# A minibinder against a DUF4242 domain-containing protein

The target is a DUF4242 domain-containing protein from an Actinomycetota bacterium.

Target sequence: MGYYMLFQHSPGAASDTPLGIHVRKADVNALCVFSSGEAAATARDAAAPDYYMEAVTPDDVVSLAAIHGVDVVALDAYQAKPTTLVRTVDVVEALTS

Starting binder sequence: NNDADILPGFVDVDIKKIGETKDSVTYQVTVRMKGEDPVVIDLVVPKDKPGEVTYEPKNKKPNKKVFKIFLLFLGVILYFILN

Modelled complex:
């Protein structure tokens, strides 16, 4: 089972930025992770056509969360309403089961 | 001080309850992206069917890019509204 994330090209920046969301009232930052390439491609084509898709491991997700100060991961946000949120401390166990 | 630098390019969402009837609650959702005009959405959440939301951008000429991002993250927005 593979996971995918969307990244925006950041001309003039040191690195590309993963798709994420900050919710002000809750003061929560979440990374957007997809459980299949099809889910990621569907979301990209419908809502984020300027982003590119890359395969990620659960360890990659944890590393990106640490870099960006993110506490939760939103799984398949475009397909699931409401979406499933997984705390970053639980990501490796949750995504490798 | 460095929080904005840590999260460059994240979608920023502010959710404010702005009204309530006996059948529904209305939230104003403001969605911002760096370098883009923000979109302001009135999101109506029925009390008996909270997954069956309706939404209307309040902007005269809503930023299509930002509105599509709102749609992408609607599931996350609803999570925080319902929990």
């Amino acid at each position: 089972m593979g996971y995918y994330m969307l990244f925006q090209h950041s001309p003039g920046a040191a690195s590309d930025t993963p798709l994420g969301i900050h919710v002000r009232k809750a003061d929560v930052n979440a990374l957007c992770v997809f459980s299949s390439g099809e889910a990621a491609a569907t979301a990209r084509d419908a809502a984020a056509p300027d982003y590119y898709m890359e395969a990620v491991t659960p360890d990659d997700v944890v590393s990106l969360a640490a870099i960006h100060g993110v506490d939760v991961v939103a799984l398949d946000a475009y397909q699931a309403k409401p979406t499933t949120l997984v705390r970053t401390v639980d990501v490796v166990e949750a995504l490798t089961s | 001080n460095n929080d904005a630098d840590i999260l460059p390019g994240f979608v920023d969402v502010d959710i404010k309850k702005i009204g309530e009837t006996k059948d529904s609650v209305t939230y104003q959702v403001t969605v911002r992206m760096k370098g883009e005009d923000p979109v302001v959405i009135d999101l109506v959440v029925p009390k008996d069917k909270p997954g069956e939301v309706t939404y209307e951008p309040k902007n005269k000429k809503p930023n299509k890019k930002v509105f599509k991002i709102f749609l992408l993250f609607l599931g996350v927005i609803l999570y925080f509204i319902l929990n």

All structures and binding effects described here are computed, and none is measured.

## The binder's helix and first strand

The first variant puts lysine in place of Leu72, a residue of the binder's helix that rests against the target's Ala43, Ala47 and Tyr78. The replacement is predicted to be very harmful. No reliable bound arrangement emerges, probably because this largely nonpolar patch cannot compensate a charged group for the water it sheds.

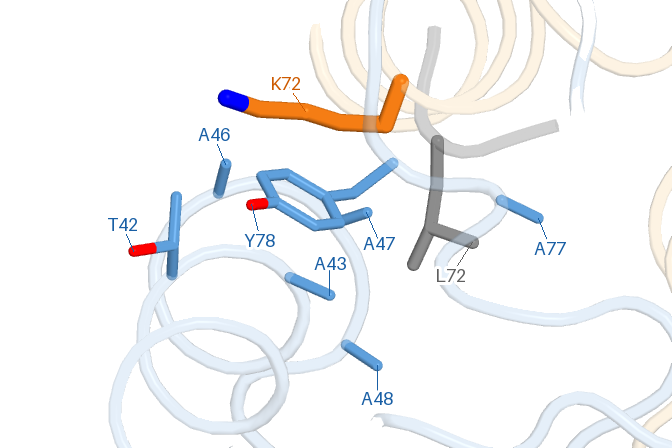
Lysine in place of binder Leu72 near target Ala43, Ala47 and Tyr78, with the old side chain gray, the new one orange and target residues blue. The close-ups each come from a single predicted structure, whose polar contacts are dashed; a bond that most other predictions lack is treated as absent in the text.

On the binder's first strand, isoleucine is tried in place of Phe10, which touches the target's Thr17, Gly20, Ile21, Asn29, Leu31 and Val70. The modelled interaction gets much weaker, and the binder's position becomes uncertain. Both residues are hydrophobic, so the likely difficulty is shape: a short, branched side chain cannot cover the same surface as a flat ring.

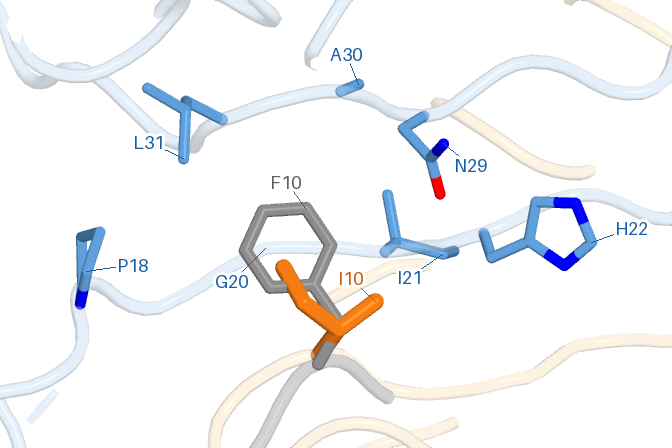
Isoleucine in place of binder Phe10, near target Gly20, Ile21, Asn29 and Leu31.

The next variant has methionine in place of Phe73 and isoleucine in place of Gly75, both on the binder's helix. The phenylalanine lies against the target's Leu19, Ile21 and Cys32, while the glycine only grazes its Ala80, Lys81 and Thr83. Together they are predicted to diminish binding sharply, leaving no dependable model of the complex. The lost ring, the added bulk or both could be responsible.

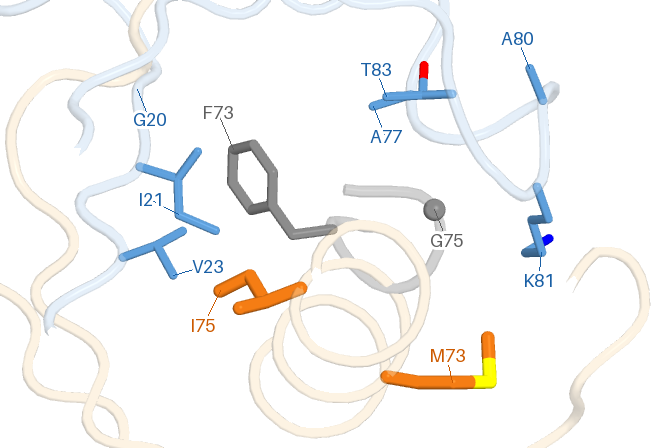
Methionine and isoleucine in place of binder Phe73 and Gly75, laid onto the earlier design's pose near target Ile21, Ala80, Lys81 and Thr83.

Asparagine in place of the binder's Gly75 changes only the position that brushes the target's Ala80, Lys81 and Thr83. This variant is predicted to bind more tightly and succeeds the starting sequence as the working design. The new side chain hydrogen-bonds to the backbone of target Ala80, and the backbones of binder Asn75 and Val76 bond to target Thr83. A small amide plausibly suits a loop whose backbone has polar groups available.

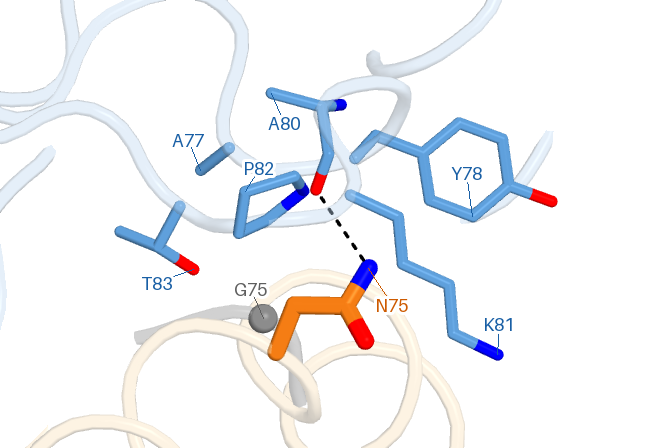
Asparagine in place of binder Gly75, beside target Ala80, Lys81 and Thr83.

## The strand pairing and its surroundings

Tryptophan goes in place of the binder's Val13, whose side chain touches target Ile21 while its backbone pairs with those of target His22 and Arg24. Predicted binding is far weaker, and the binder cannot be placed with confidence. Backbone pairing holds the chains close together, which may leave too little room for an indole ring.

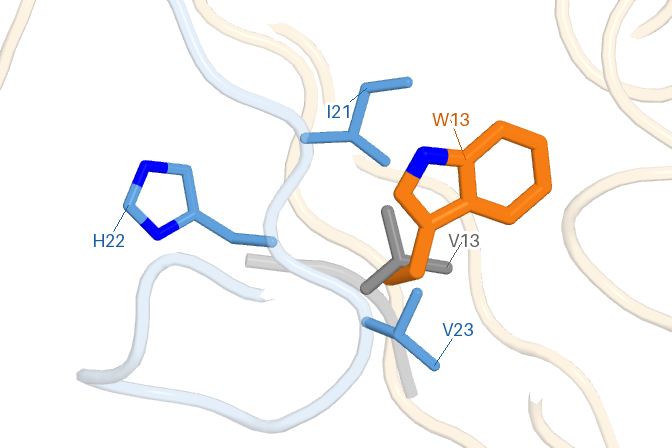
Tryptophan in place of binder Val13, near target Ile21, His22 and Val23.

Farther along the same strand, aspartate stands in place of the binder's Thr21, which has no lasting contact with the target. The replacement is predicted to be harmless but brings no gain, and it is not kept. The aspartate also stays clear of the interface, which likely explains the tolerance. A new hydrogen bond from the backbone of binder Gly51 to target Lys81 makes no evident difference.

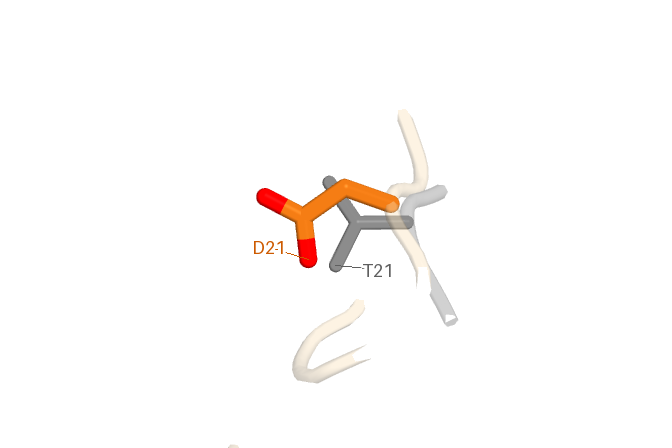
Aspartate in place of binder Thr21, with no target residue close enough to draw.

Another variant carries glutamine in place of the binder's Leu72, which in the working design touches target Ala47 and Tyr78. It is predicted to bind much more weakly. Glutamine lies along the target's Ala43, Ala46 and Ala47 but misses Tyr78, and the binder's Pro8 and Gly9 lose contacts with target Thr17 and Gln8, respectively. Since a neutral polar residue fares badly here, as lysine does, the patch appears to need a hydrophobic partner.

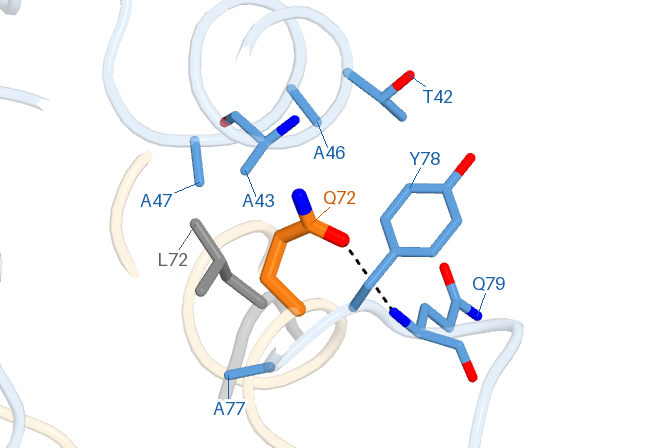
Glutamine in place of binder Leu72, near target Ala43, Ala46, Ala47 and Tyr78.

Glutamate is tried in place of the binder's Val13, the residue that meets target Ile21 within the strand pairing. The modelled interaction gets far weaker, with no trustworthy bound geometry. A longer side chain may fit poorly, and holding a carboxylate against isoleucine would probably add to the cost.

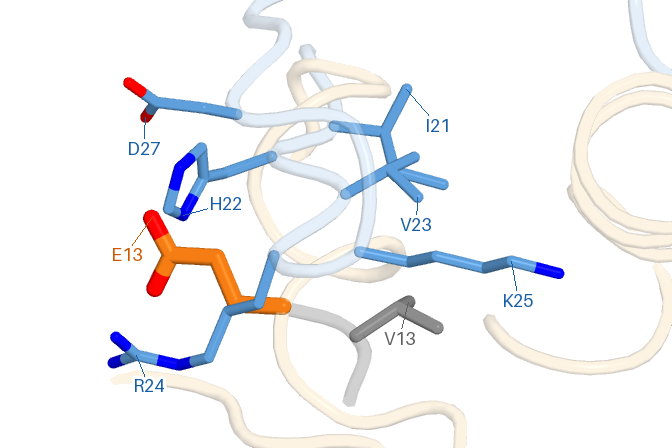
Glutamate in place of binder Val13, laid onto the earlier design's pose near target Ile21, His22 and Arg24.

Isoleucine in place of the binder's Val13 adds a methylene group to the side chain facing target Ile21. This is predicted to be very harmful. The contact with Ile21 and the backbone pairing both survive, but binder Gly9, Met33 and Ile69 part from target Gln8, Tyr51 and Ala48, respectively, while the helix picks up other contacts. The extra bulk may shift the whole binder, although the local contacts do not explain so large an effect.

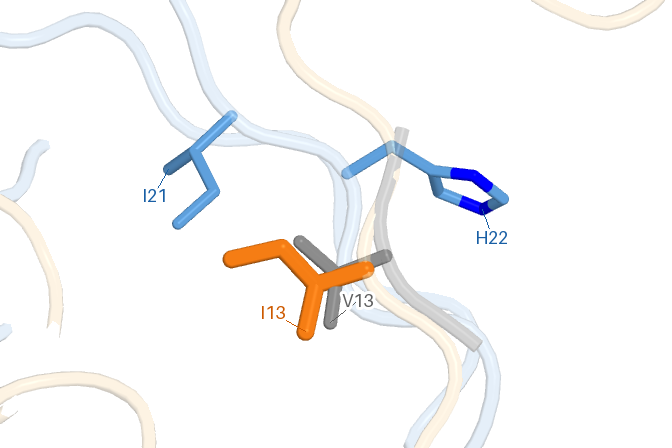
Isoleucine in place of binder Val13, beside target Ile21 and His22.

## Along the helix and across to the strand

One variant combines aspartate in place of the binder's Thr21, away from the interface, with arginine in place of its Lys68, which leans on target Ala47. Predicted binding is essentially unchanged, and the pair is not adopted. Arginine keeps the contact with Ala47, though the backbone of binder Asn75 loses its bond to target Thr83. Either long, positively charged side chain seems to serve.

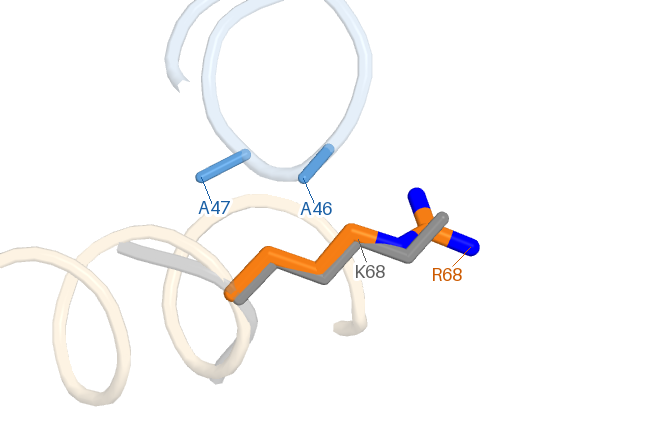
Arginine in place of binder Lys68, near target Ala46 and Ala47.

Next come leucine in place of the binder's Phe10 and asparagine in place of its Tyr79. In the working design the phenylalanine touches target Gly20, Ile21, Asn29, Leu31 and Val70, and the tyrosine touches target Leu85. The combination is predicted to diminish binding. Asparagine still reaches Leu85, but leucine retains only Gly20 and Asn29, and the neighboring binder Gly9 loses hydrogen bonds to target Gln8 and Tyr51. Reduced hydrophobic coverage at position 10 would fit the earlier isoleucine result there, but the two replacements cannot be separated.

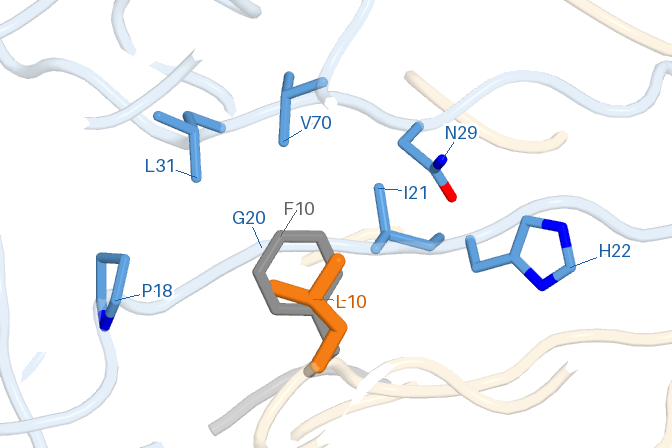
Leucine in place of binder Phe10, near target Gly20, Ile21, Asn29, Leu31 and Val70.

Arginine in place of the binder's Lys68 is now paired with leucine in place of its Ile69. The old residues touch target Ala47 and Ala48, respectively. The modelled interaction gets stronger, and both replacements join Asn75 in the working design. Arginine stays on Ala47, leucine only skims target Leu19, Ala47 and Ala48, and binder Phe73 gains a contact with target Gly20. Leucine generally suits a helix better than isoleucine and may help this one settle, but it is not tested alone, so the gain belongs to the pair.

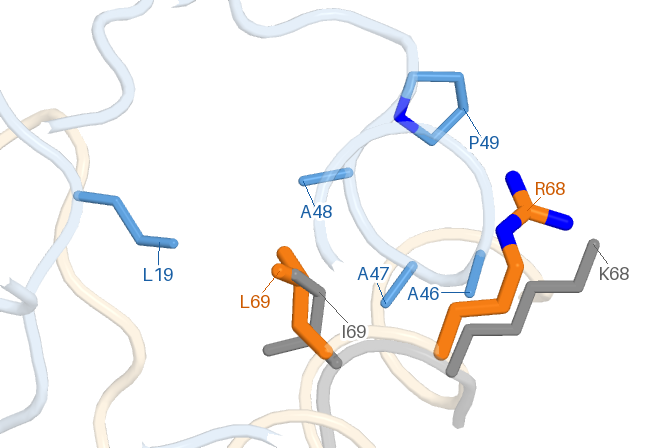
Arginine and leucine in place of binder Lys68 and Ile69, near target Leu19, Ala47 and Ala48.

The following variant has arginine in place of Lys34, in a binder loop with no stable target contact, and glycine in place of binder Asn75, which bonds to target Ala80 and Thr83. The pair is predicted to be harmless, and the working design stays as it is. Arginine remains off the interface, while the backbones of binder Leu71, Leu72 and Gly75 bond to the backbone of target Gln79. This alternative grip may offset the loss of asparagine, whose advantage seems to depend on the surrounding sequence.

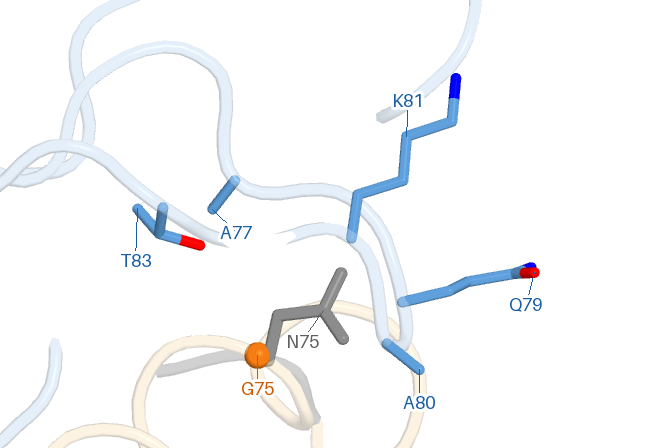
Glycine in place of binder Asn75, near target Gln79, Ala80 and Thr83.

## Around the target's Ile21, Thr83 and Val23

Isoleucine in place of the binder's Val13 is tried with Arg68 and Leu69 present, where the valine still touches target Ile21 and pairs with target His22 and Arg24. The variant is predicted to bind far more weakly. Those local contacts persist, but binder Phe10, Leu72 and Phe73 separate from target Asn29, Leu19 and Gly20, respectively. The same outcome in two backgrounds suggests that valine's size matters to the seating of both strand and helix.

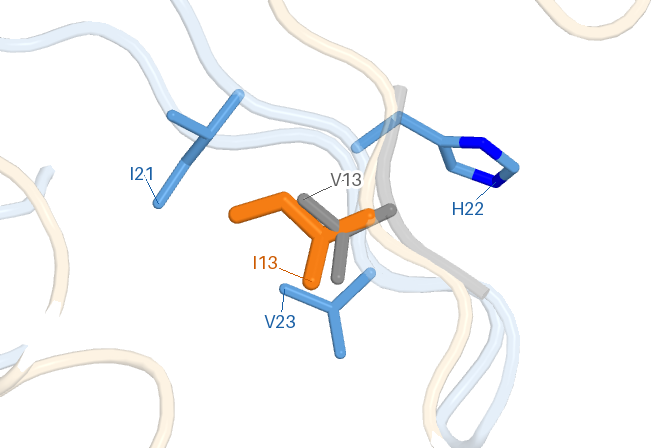
Isoleucine in place of binder Val13, near target Ile21, His22 and Val23.

Tyrosine in place of the binder's Phe73 adds a hydroxyl to a ring surrounded by target Leu19, Gly20, Ile21, Cys32 and Ala77. The replacement is predicted to diminish binding greatly. Tyrosine hydrogen-bonds to the backbone of Gly20 but loses Leu19 and Ala77, and the backbone bond between binder Gly9 and target Gly20 disappears. The hydroxyl probably gains its bond at the expense of an existing one, while disturbing a close hydrophobic fit.

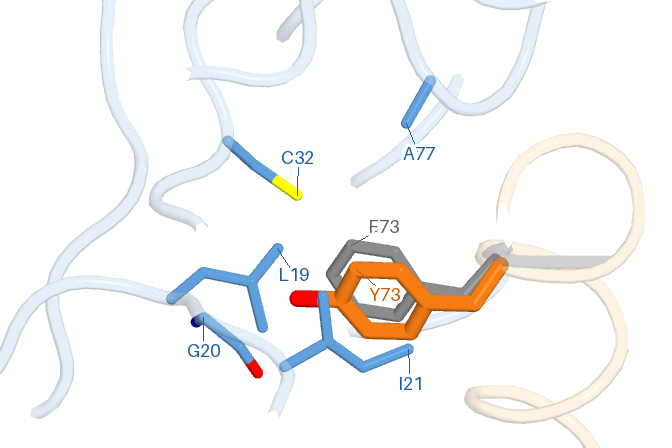
Tyrosine in place of binder Phe73, among target Leu19, Gly20, Ile21, Cys32 and Ala77.

Isoleucine in place of Thr30, on the binder's second strand and off the interface, accompanies glycine in place of binder Asn75, the partner of target Ala80 and Thr83. The modelled interaction is about as strong as before, and neither replacement is carried forward. Isoleucine finds no regular partner, and the binder's helix again forms backbone bonds with target Gln79. This supports the idea that the target's loop can engage the helix in more than one way.

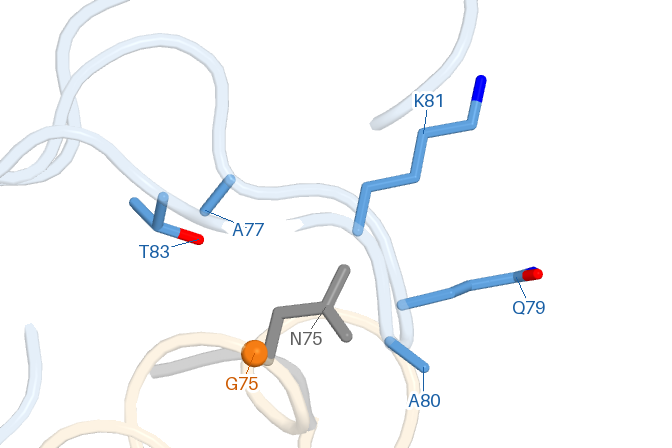
Glycine in place of binder Asn75, beside target Gln79, Ala80, Lys81 and Thr83.

Alanine goes in place of Phe80, near the end of the binder's helix, where the ring meets target Val23, Ala26, Val28 and Leu85. The replacement is predicted to be harmful. Alanine reaches only Val23, and although binder Val13 and Ile15 also come to touch that residue, they apparently cannot make up for the ring's broad hydrophobic coverage.

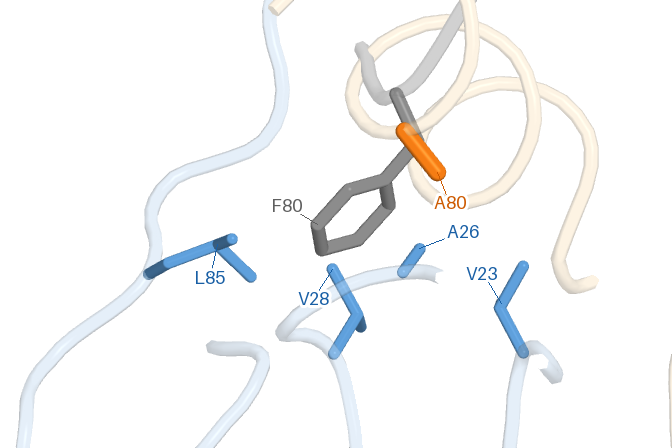
Alanine in place of binder Phe80, near target Val23, Ala26, Val28 and Leu85.

## The whole interface

The best design overall has arginine in place of Lys68, leucine in place of Ile69 and asparagine in place of Gly75. It is predicted to bind much more tightly than the starting binder, and its interface is modelled with confidence.

Final binder sequence: NNDADILPGFVDVDIKKIGETKDSVTYQVTVRMKGEDPVVIDLVVPKDKPGEVTYEPKNKKPNKKVFRLFLLFLNVILYFILN

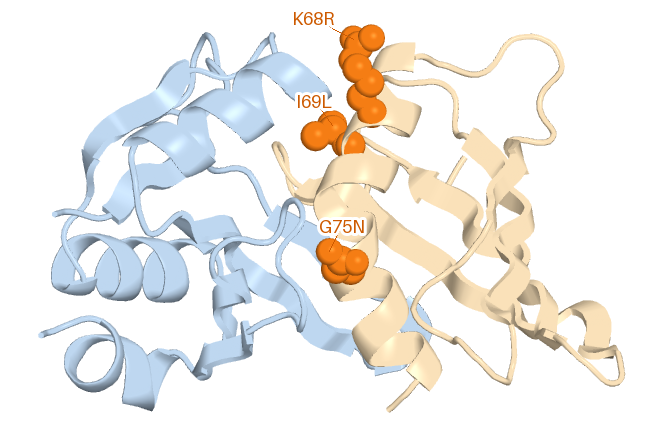
The whole final complex, with the target pale blue, the binder pale orange and the side chains of binder Arg68, Leu69 and Asn75 as orange spheres.

The predictions favor a binder that pairs a strand with the target's backbone from Gly20 to Arg24 and lays a hydrophobic helix face alongside. On the binder's strand they favor phenylalanine at position 10 and the compact valine at 13, with Asp12, which is not varied, forming a salt bridge to target Arg24. On the helix they favor leucine at 72 against target Ala47 and Tyr78, phenylalanine at 73 against target Leu19, Ile21 and Cys32, and a large hydrophobic residue such as phenylalanine at 80.

Around this core, the binder's Arg68 and Leu69 are favored as a pair, and with them position 75 appears to accept either asparagine or glycine. Replacements at binder positions 21, 30 and 34, away from the target, show no predicted benefit. The predictions disfavor polar or charged residues at 72, a hydroxyl on the ring at 73, smaller side chains at 10 or 80, and even slightly more bulk than valine at 13.